# Learning a Binding Surface One Variant at a Time

The target is a 4'-phosphopantetheinyl transferase domain-containing protein from Bacteroidota.

Target sequence: MCVLKNFVQGKAISGIKEISKDLNYLYSYCDLTAVDNMLLMQSGSLARRLEILNTRALIKDCGLKLSIIYKNRKPIVENGFVSISHSDSLVAFVWNPDFEISIDIEEIGERITRIARRAFSEDELKFANDDIVKLNLLWNVKECVYKLAGIKGLEFKTQIHVFPFENIENIEAELITSEGKRNFLFHGKILKEHSLVYGSEKVKTFNRI

Starting binder, the first parent sequence: MTEPELLRRLLRRFFRRFRGRDYFNRRPFDDRRGGRYRFWRYTPEDEEDDRFAERLQELLKRFTAAEVEFLARGL

Computed backbone of the complex, before any changes:
Amino acid sequence: MCVLKNFVQGKAISGIKEISKDLNYLYSYCDLTAVDNMLLMQSGSLARRLEILNTRALIKDCGLKLSIIYKNRKPIVENGFVSISHSDSLVAFVWNPDFEISIDIEEIGERITRIARRAFSEDELKFANDDIVKLNLLWNVKECVYKLAGIKGLEFKTQIHVFPFENIENIEAELITSEGKRNFLFHGKILKEHSLVYGSEKVKTFNRI
Amino acid sequence: MTEPELLRRLLRRFFRRFRGRDYFNRRPFDDRRGGRYRFWRYTPEDEEDDRFAERLQELLKRFTAAEVEFLARGL
């Protein structure tokens, strides 16, 4: 069932729903494309098939008709920009007509501690201070930056810096590359034992080209 | 070769390469979950996989989901 809709401001269309296991309903409801069907047939697991179907169902529930293909492992649509994320129990997406808004949703848990020293700088670890929620939010932010960056092989620990935050609704991050720094702004939210982050690359005051 | 024959050939190659793997949802950094999988460095092999996937998807645009299901049976 739908958990949240229209939580991204502006022209964006967004949604979060619980993963339904009703395959008969999902196959009859979804308007699957050839690419969608190829993805479903390639999938080796029921869990992955459910993620694909539930995402398409959610997008349709939100009134969108998207034909999703993949370039550089990233979902691409003909009109606008889409970002998709899922956990074991939820699927989420954001579509925006004018620029990409990335989204990441993760179940809050101790799994993040297994990779924290590889994913986060000492300053980020100090800021988190073993707070699992902060660690999950930091991870969400880095995943979102990675999606927006368009660069393969980024080093999360050293190239993506998340600034300390007091308010999870305003999380700033930067990406450091040989070509300079790129800045990002994210909104964080906690719901249904999940951490959720979405946002975009900051543009100069006047426009985004 | 006909486009359906080409599609079946490309689908066979794709499934052989990626069946049971999460090609389209690969993460750039992965925890140690029993079968370690690295995305930290983008390799020439990854580039070839991406170009192949793009070619396959361009061809798929000319087919319906039902046609793909039919052509992929037994693959």

Every structure and every outcome below is computed by a model, and none of it is measured in an experiment.

## 1. N25D, R26Q, D31Y, E58R

What happens when these four swaps enter together? In the parent sequence, the binder's loop residue Asn25 hydrogen-bonds to target His86, and Arg26 lies against target Arg73, a like charge. Asp31, on strand 1, rests against target Ile115. Glu58, on helix 2, has no lasting contact.

Prediction: the modelled interaction gets stronger, and all four swaps carry forward. Tyr31 now hydrogen-bonds to Glu106 and lies against Arg111, Ile112, Ile115 and Trp139. Asp25 loses the His86 bond, Gln26 only grazes Arg73, and Arg58 stays free. A likely contributor is Tyr31's larger aromatic surface, though the swaps are not separated.

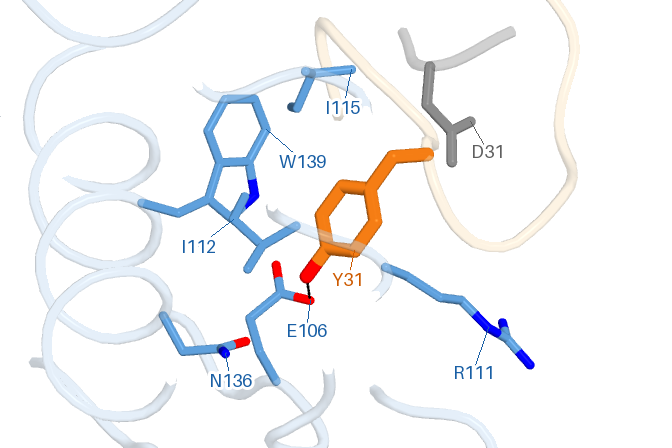
Close-up of D31Y with target residues Glu106, Arg111, Ile112, Ile115, Asn136 and Trp139; the old side chain is gray, the new one orange and the target blue. Throughout, dashed lines are the polar contacts of just the one model drawn; only those that persist from model to model count as bonds in the text.

## 2. Q57H

Can histidine stand in for glutamine in the middle of helix 2? The side chain of binder Gln57 hydrogen-bonds to the backbone of target Tyr70 and also rests against that residue.

Prediction: the modelled interaction gets weaker, so Gln57 stays. His57 lies against Val35, Ile69 and Tyr70, but the hydrogen bond is gone. Because this is a single swap, the drop belongs to it, and the missing bond is the probable reason.

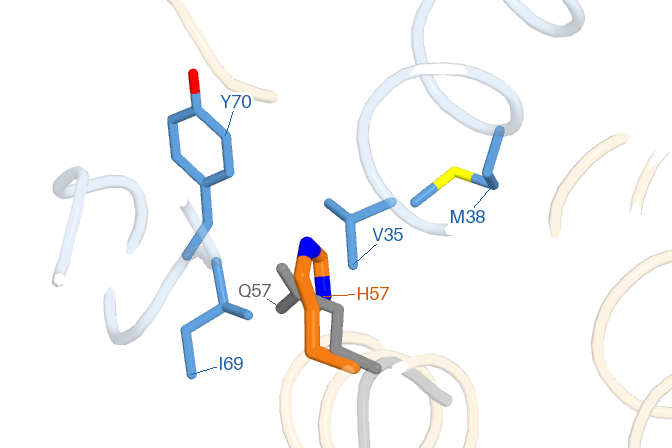
Close-up of Q57H with target residues Val35, Met38, Ile69 and Tyr70.

## 3. R19G, F24W, R27F, F29R

How do four swaps between helix 1 and strand 1 fare? Binder Arg19 lightly meets target Met41 and Gln42. Phe24 sits against Met38, Leu39 and Tyr70. Arg27 forms salt bridges with Asp104, Glu106 and Glu143, and Phe29 rests against Ile115 and Trp139.

Prediction: a weaker modelled interaction, and the parent sequence is unchanged. Trp24 keeps Leu39 and Tyr70, Phe27 only skims Arg73, and Gly19 and Arg29 find no lasting partner. The whole binder also shifts on the target. Phe27 cannot pair with the acidic residues, which may contribute, but no single swap can be blamed.

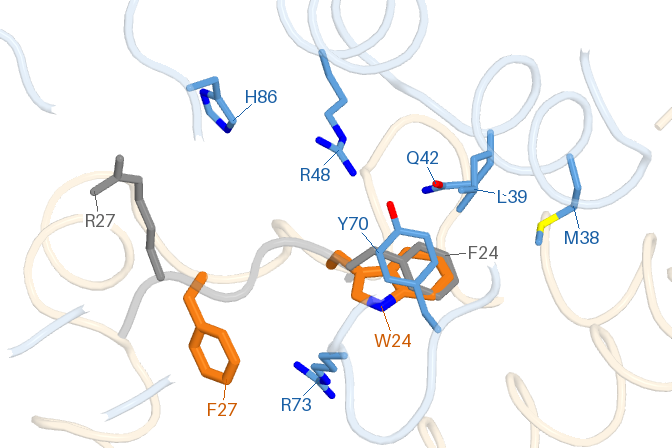
Close-up of F24W and R27F with target residues Met38, Leu39, Gln42, Arg48, Tyr70, Arg73 and His86.

## 4. A66P

Does a proline matter at position 66, on helix 3? Binder Ala66 has only a glancing contact with target Asn37.

Prediction: the modelled interaction stays about the same, and Ala66 is kept. Pro66 loses even the glancing contact. The position probably contributes little to binding in the model.

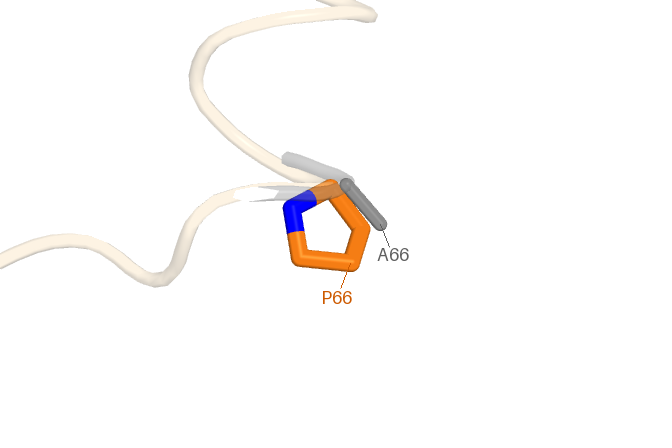
Close-up of A66P, with no target residue close enough to be drawn.

## 5. F39Y, Y42E, E69I

What if strand 2, the loop after it and helix 3 each take a swap? Binder Phe39 rests against target Tyr146, Tyr42 lies against Lys152, and Glu69 brushes Asn37 and Met41.

Prediction: the modelled interaction weakens, and none of the three is kept. Glu42 still meets Lys152, Ile69 sits against Asn37, and Tyr39 has only a faint contact with Tyr146. Elsewhere, Arg27 loses its salt bridges with Asp104 and Glu143. The contacts do not show which swap is responsible.

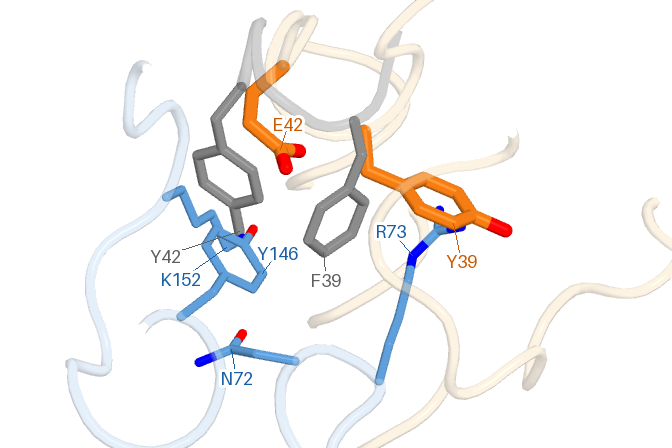
Close-up of Y42E and F39Y with target residues Asn72, Arg73, Tyr146 and Lys152.

## 6. F18T, E54N, L60T, A72R

Can four positions on the three helices change at once? The backbone of binder Phe18 hydrogen-bonds to target Gln42. Glu54 lies along Lys71, Leu60 sits against Ala34, Val35 and Met38, and Ala72 touches Met41.

Prediction: no real change in the modelled interaction, and the parent sequence stands. Thr60 keeps all three neighbors. Arg72 reaches Tyr27, Asn37, Leu40 and Met41, with a hydrogen bond to Asn37. Thr18 and Asn54 hold on only loosely, while Phe14 loses Met38 and Phe15 loses Met41 and Gln42. Gains and losses may roughly cancel.

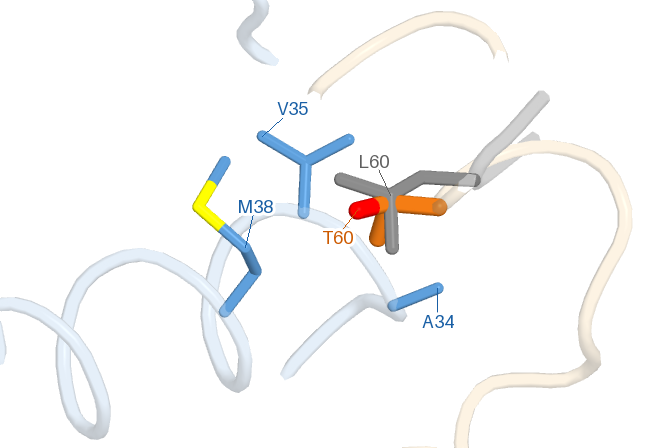
Close-up of L60T with target residues Ala34, Val35 and Met38.

## 7. L11R, R21Y, D22A, Q57L

What follows from changing helix 1, the next loop and helix 2 together? Binder Leu11 rests against target Met38. Arg21's backbone hydrogen-bonds to Gln42, Asp22 forms a salt bridge with Arg48, and Gln57 makes its side-chain bond to the Tyr70 backbone.

Prediction: the modelled interaction gets much weaker, and the swaps are dropped. The model no longer settles on a reliable placement, so there are no new contacts to read. Arg11 would set a charge beside nonpolar Met38, one plausible contributor among four.

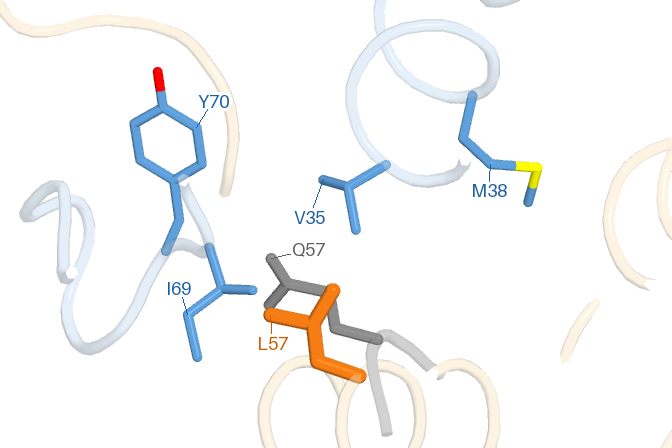
Close-up of Q57L with target residues Val35, Met38, Ile69 and Tyr70.

## 8. F14Q, R27I, F39Q, W40Y

Do two aromatics, a charge and a tryptophan have room to change? Binder Phe14, on helix 1, sits against target Met38 and Gln42. Arg27 pairs with Asp104, Glu106 and Glu143, Phe39 meets Tyr146, and Trp40 meets Gly153.

Prediction: a much weaker modelled interaction, so the parent sequence remains. Again the binder has no trustworthy placement, and no contacts can be compared. Gln14 gives up nonpolar surface beside Met38, which may hurt, but the swaps are not told apart.

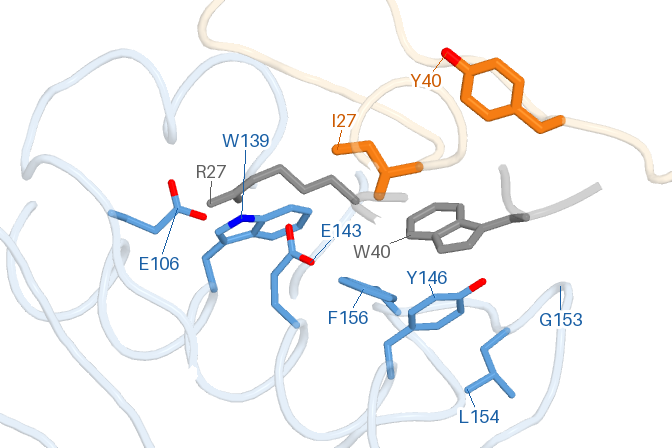
Close-up of R27I and W40Y, laid onto the earlier design's pose, with target residues Glu106, Trp139, Glu143, Tyr146, Gly153, Leu154 and Phe156.

## 9. L7A

Can a residue away from the target matter? Binder Leu7, early in helix 1, makes no lasting contact.

Prediction: the modelled interaction gets stronger, and L7A joins the parent sequence. Ala7 touches nothing on the target either. Elsewhere, Phe29 gains Phe156, Asp50 gains Asn72 and Arg58 gains Ile69, while Asp22 loses Arg48 and Arg27 loses Glu143. The contacts do not explain how this swap helps.

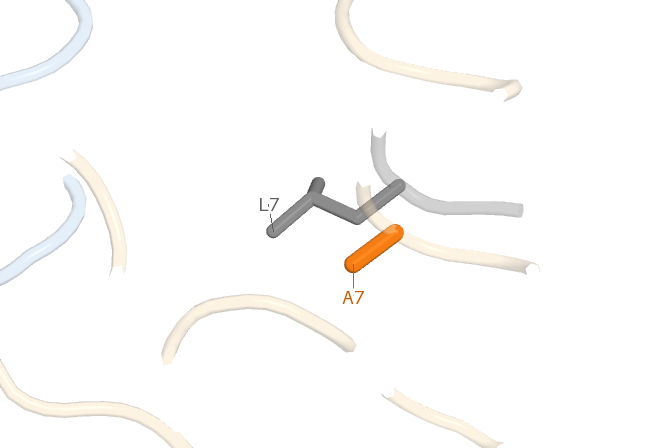
Close-up of L7A, with no target residue close enough to be drawn.

## 10. Y23P, F39Y, W40Y

What do three swaps at aromatic positions do? Binder Tyr23, in a loop, lies against target Arg73. Phe39, on strand 2, touches Arg118 and Glu155, and Trp40 touches Arg73 and Lys152.

Prediction: the modelled interaction strengthens, and all three swaps carry forward. Pro23 has only slight contact with Gln42 and Arg73, and neither new tyrosine holds a lasting one. Nearby, Asp22 regains its salt bridge with Arg48, and Phe24 and Gln26 settle against Arg73. The benefit may come through these neighbors, but that remains uncertain.

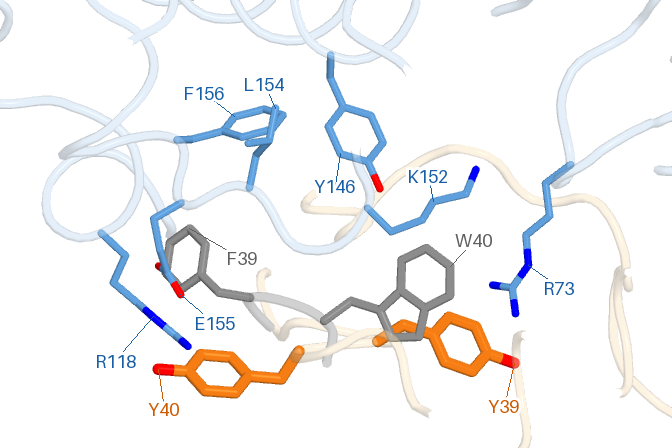
Close-up of W40Y and F39Y with target residues Arg73, Arg118, Tyr146, Lys152, Leu154, Glu155 and Phe156.

## 11. D30R, K61L, E67D, F70R

How does the design respond to swaps on strand 1, helix 2 and helix 3? Binder Lys61 lies against target Ile69 and forms a salt bridge with Glu78. Asp30, Glu67 and Phe70 have no lasting contacts.

Prediction: the modelled interaction becomes stronger, and all four swaps are kept. Leu61 still rests against Ile69, Arg30 sits near like-charged Arg73, and Asp67 and Arg70 remain free. Arg27 loses its salt bridges with Glu106 and Glu143. Leucine's nonpolar match to Ile69 may help, though the swaps are not separated.

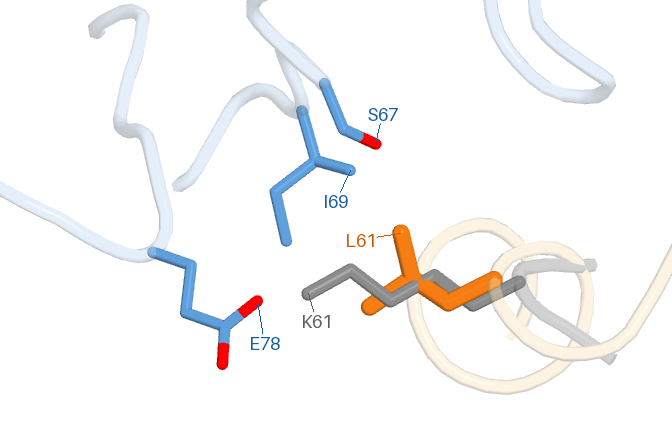
Close-up of K61L with target residues Ser67, Ile69 and Glu78.

## 12. P28A

Is proline needed at position 28, in the loop before strand 1? Binder Pro28 rests against target Glu143, Tyr146 and Phe156.

Prediction: the modelled interaction holds about level, and Pro28 stays. Ala28 keeps Tyr146 and Phe156 but loses Glu143. The two remaining aromatic neighbors are probably enough for a small nonpolar side chain here.

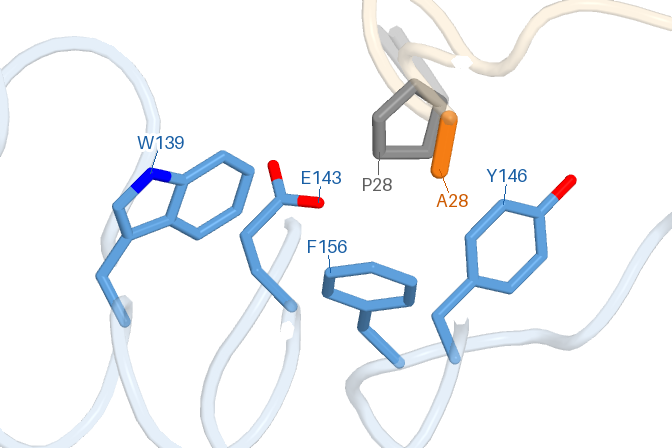
Close-up of P28A with target residues Trp139, Glu143, Tyr146 and Phe156.

## 13. F18Y, D25P, R41K

Do these three positions tolerate new side chains? The backbones of binder Phe18 and Asp25 hydrogen-bond to target Gln42 and Arg73, respectively. Arg41 has no lasting contact.

Prediction: little changes in the modelled interaction, and the parent sequence is retained. Tyr18 keeps the backbone bond and also lies against Gln42. Pro25 rests against Arg73 without the bond, and Lys41 stays free. Position 18 meets the target partly through its backbone, which may explain its tolerance of tyrosine.

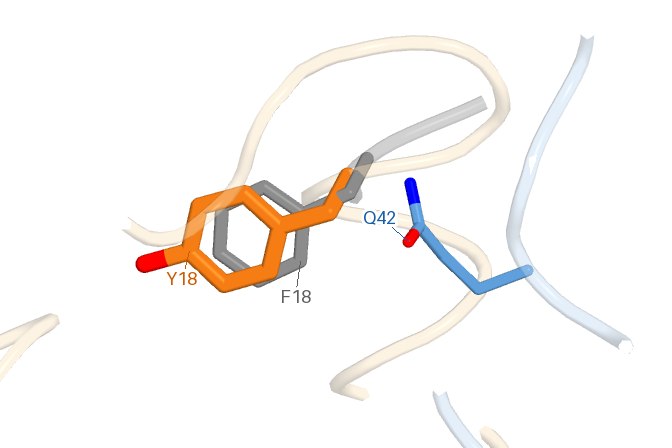
Close-up of F18Y with target residue Gln42.

## 14. F18L, D25E, L60I

Are three conservative-looking swaps safe? Binder Phe18 and Asp25 make the same backbone bonds to target Gln42 and Arg73, and Leu60, on helix 2, sits against Met38.

Prediction: the modelled interaction gets much weaker, and all three are dropped. Ile60 touches Ala34, Val35 and Met38, Leu18 barely reaches Gln42, and Glu25 lies against Arg48. Meanwhile Leu11 and Phe14 both lose Met38. That lost nonpolar contact may matter, but it does not clearly account for so large a drop.

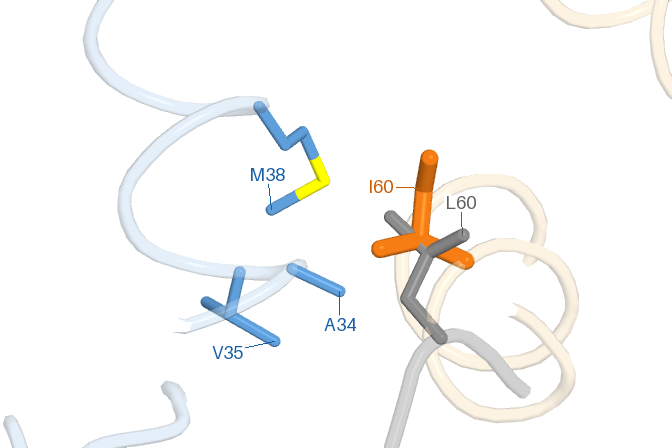
Close-up of L60I with target residues Ala34, Val35 and Met38.

## 15. F14H, P28A, Q57N

What happens when P28A returns with two partners? Binder Phe14 rests against target Met38 and Gln42, Pro28 against Glu143, Tyr146 and Phe156, and Gln57 still bonds to the Tyr70 backbone.

Prediction: the modelled interaction weakens, and the parent sequence stays. His14 and Asn57 keep their predecessors' contacts, while Ala28 keeps only Phe156. The backbone bonds of Phe18 and Asp25 disappear. P28A alone changes little, so suspicion falls on the other two swaps or the combination; histidine's greater polarity beside Met38 is one possibility.

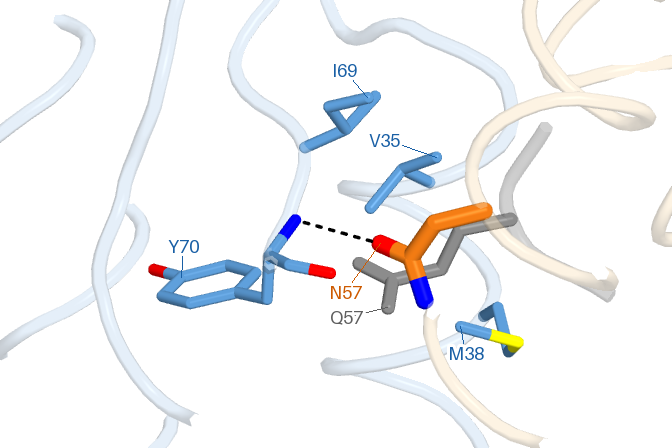
Close-up of Q57N with target residues Val35, Met38, Ile69 and Tyr70.

## The final design

The best design is the parent sequence formed in the eleventh trial, and its modelled interaction is much stronger than the starting binder's.

Final sequence: MTEPELARRLLRRFFRRFRGRDPFDQRPFRYRRGGRYRYYRYTPEDEEDDRFAERLQRLLLRFTAADVERLARGL

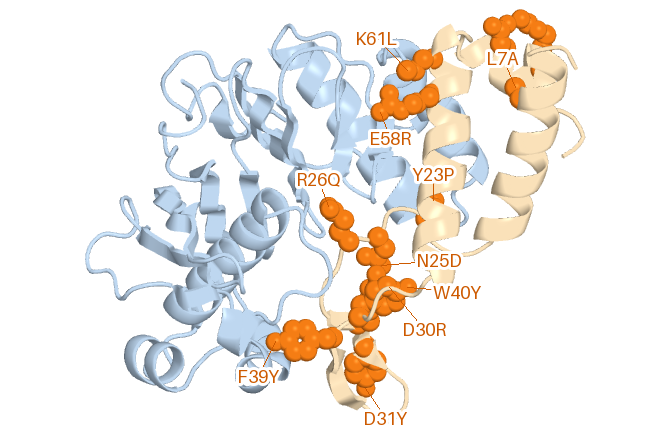
The whole final complex, with the target pale blue, the binder pale orange and the side chains that differ from the start shown as orange spheres.

## What this target wants from a binder

The predictions favor nonpolar side chains on helix 1 facing target Met38, Met41 and Gln42: Leu11, Phe14 and Phe15. Polar or charged replacements at 11 and 14 appear only in weaker variants, always with other swaps. Position 18 accepts tyrosine or threonine within neutral groups, and leucine appears only in a much weaker one.

On helix 2, Gln57 is the clearest case for keeping a residue, since histidine alone weakens the prediction. Leu61 suits Ile69, while position 60 gives mixed results. Asp46 and Asp50 form salt bridges with Arg73 and are never varied, so their importance is inferred from charge alone.

Near strand 1, the predictions favor aromatic side chains: Phe29 beside Ala119, Trp139 and Phe156, and Tyr31 at its own patch. Arg27 is less certain. Replacing it accompanies weaker variants, yet the final design improves while losing its salt bridges.

Positions 28 and 66 look tolerant. What to avoid, on these predictions, is polarity or charge against Met38, loss of Gln57, and the assumption that a mild swap is safe. L7A adds a last caution: a residue without target contacts can still shift the prediction.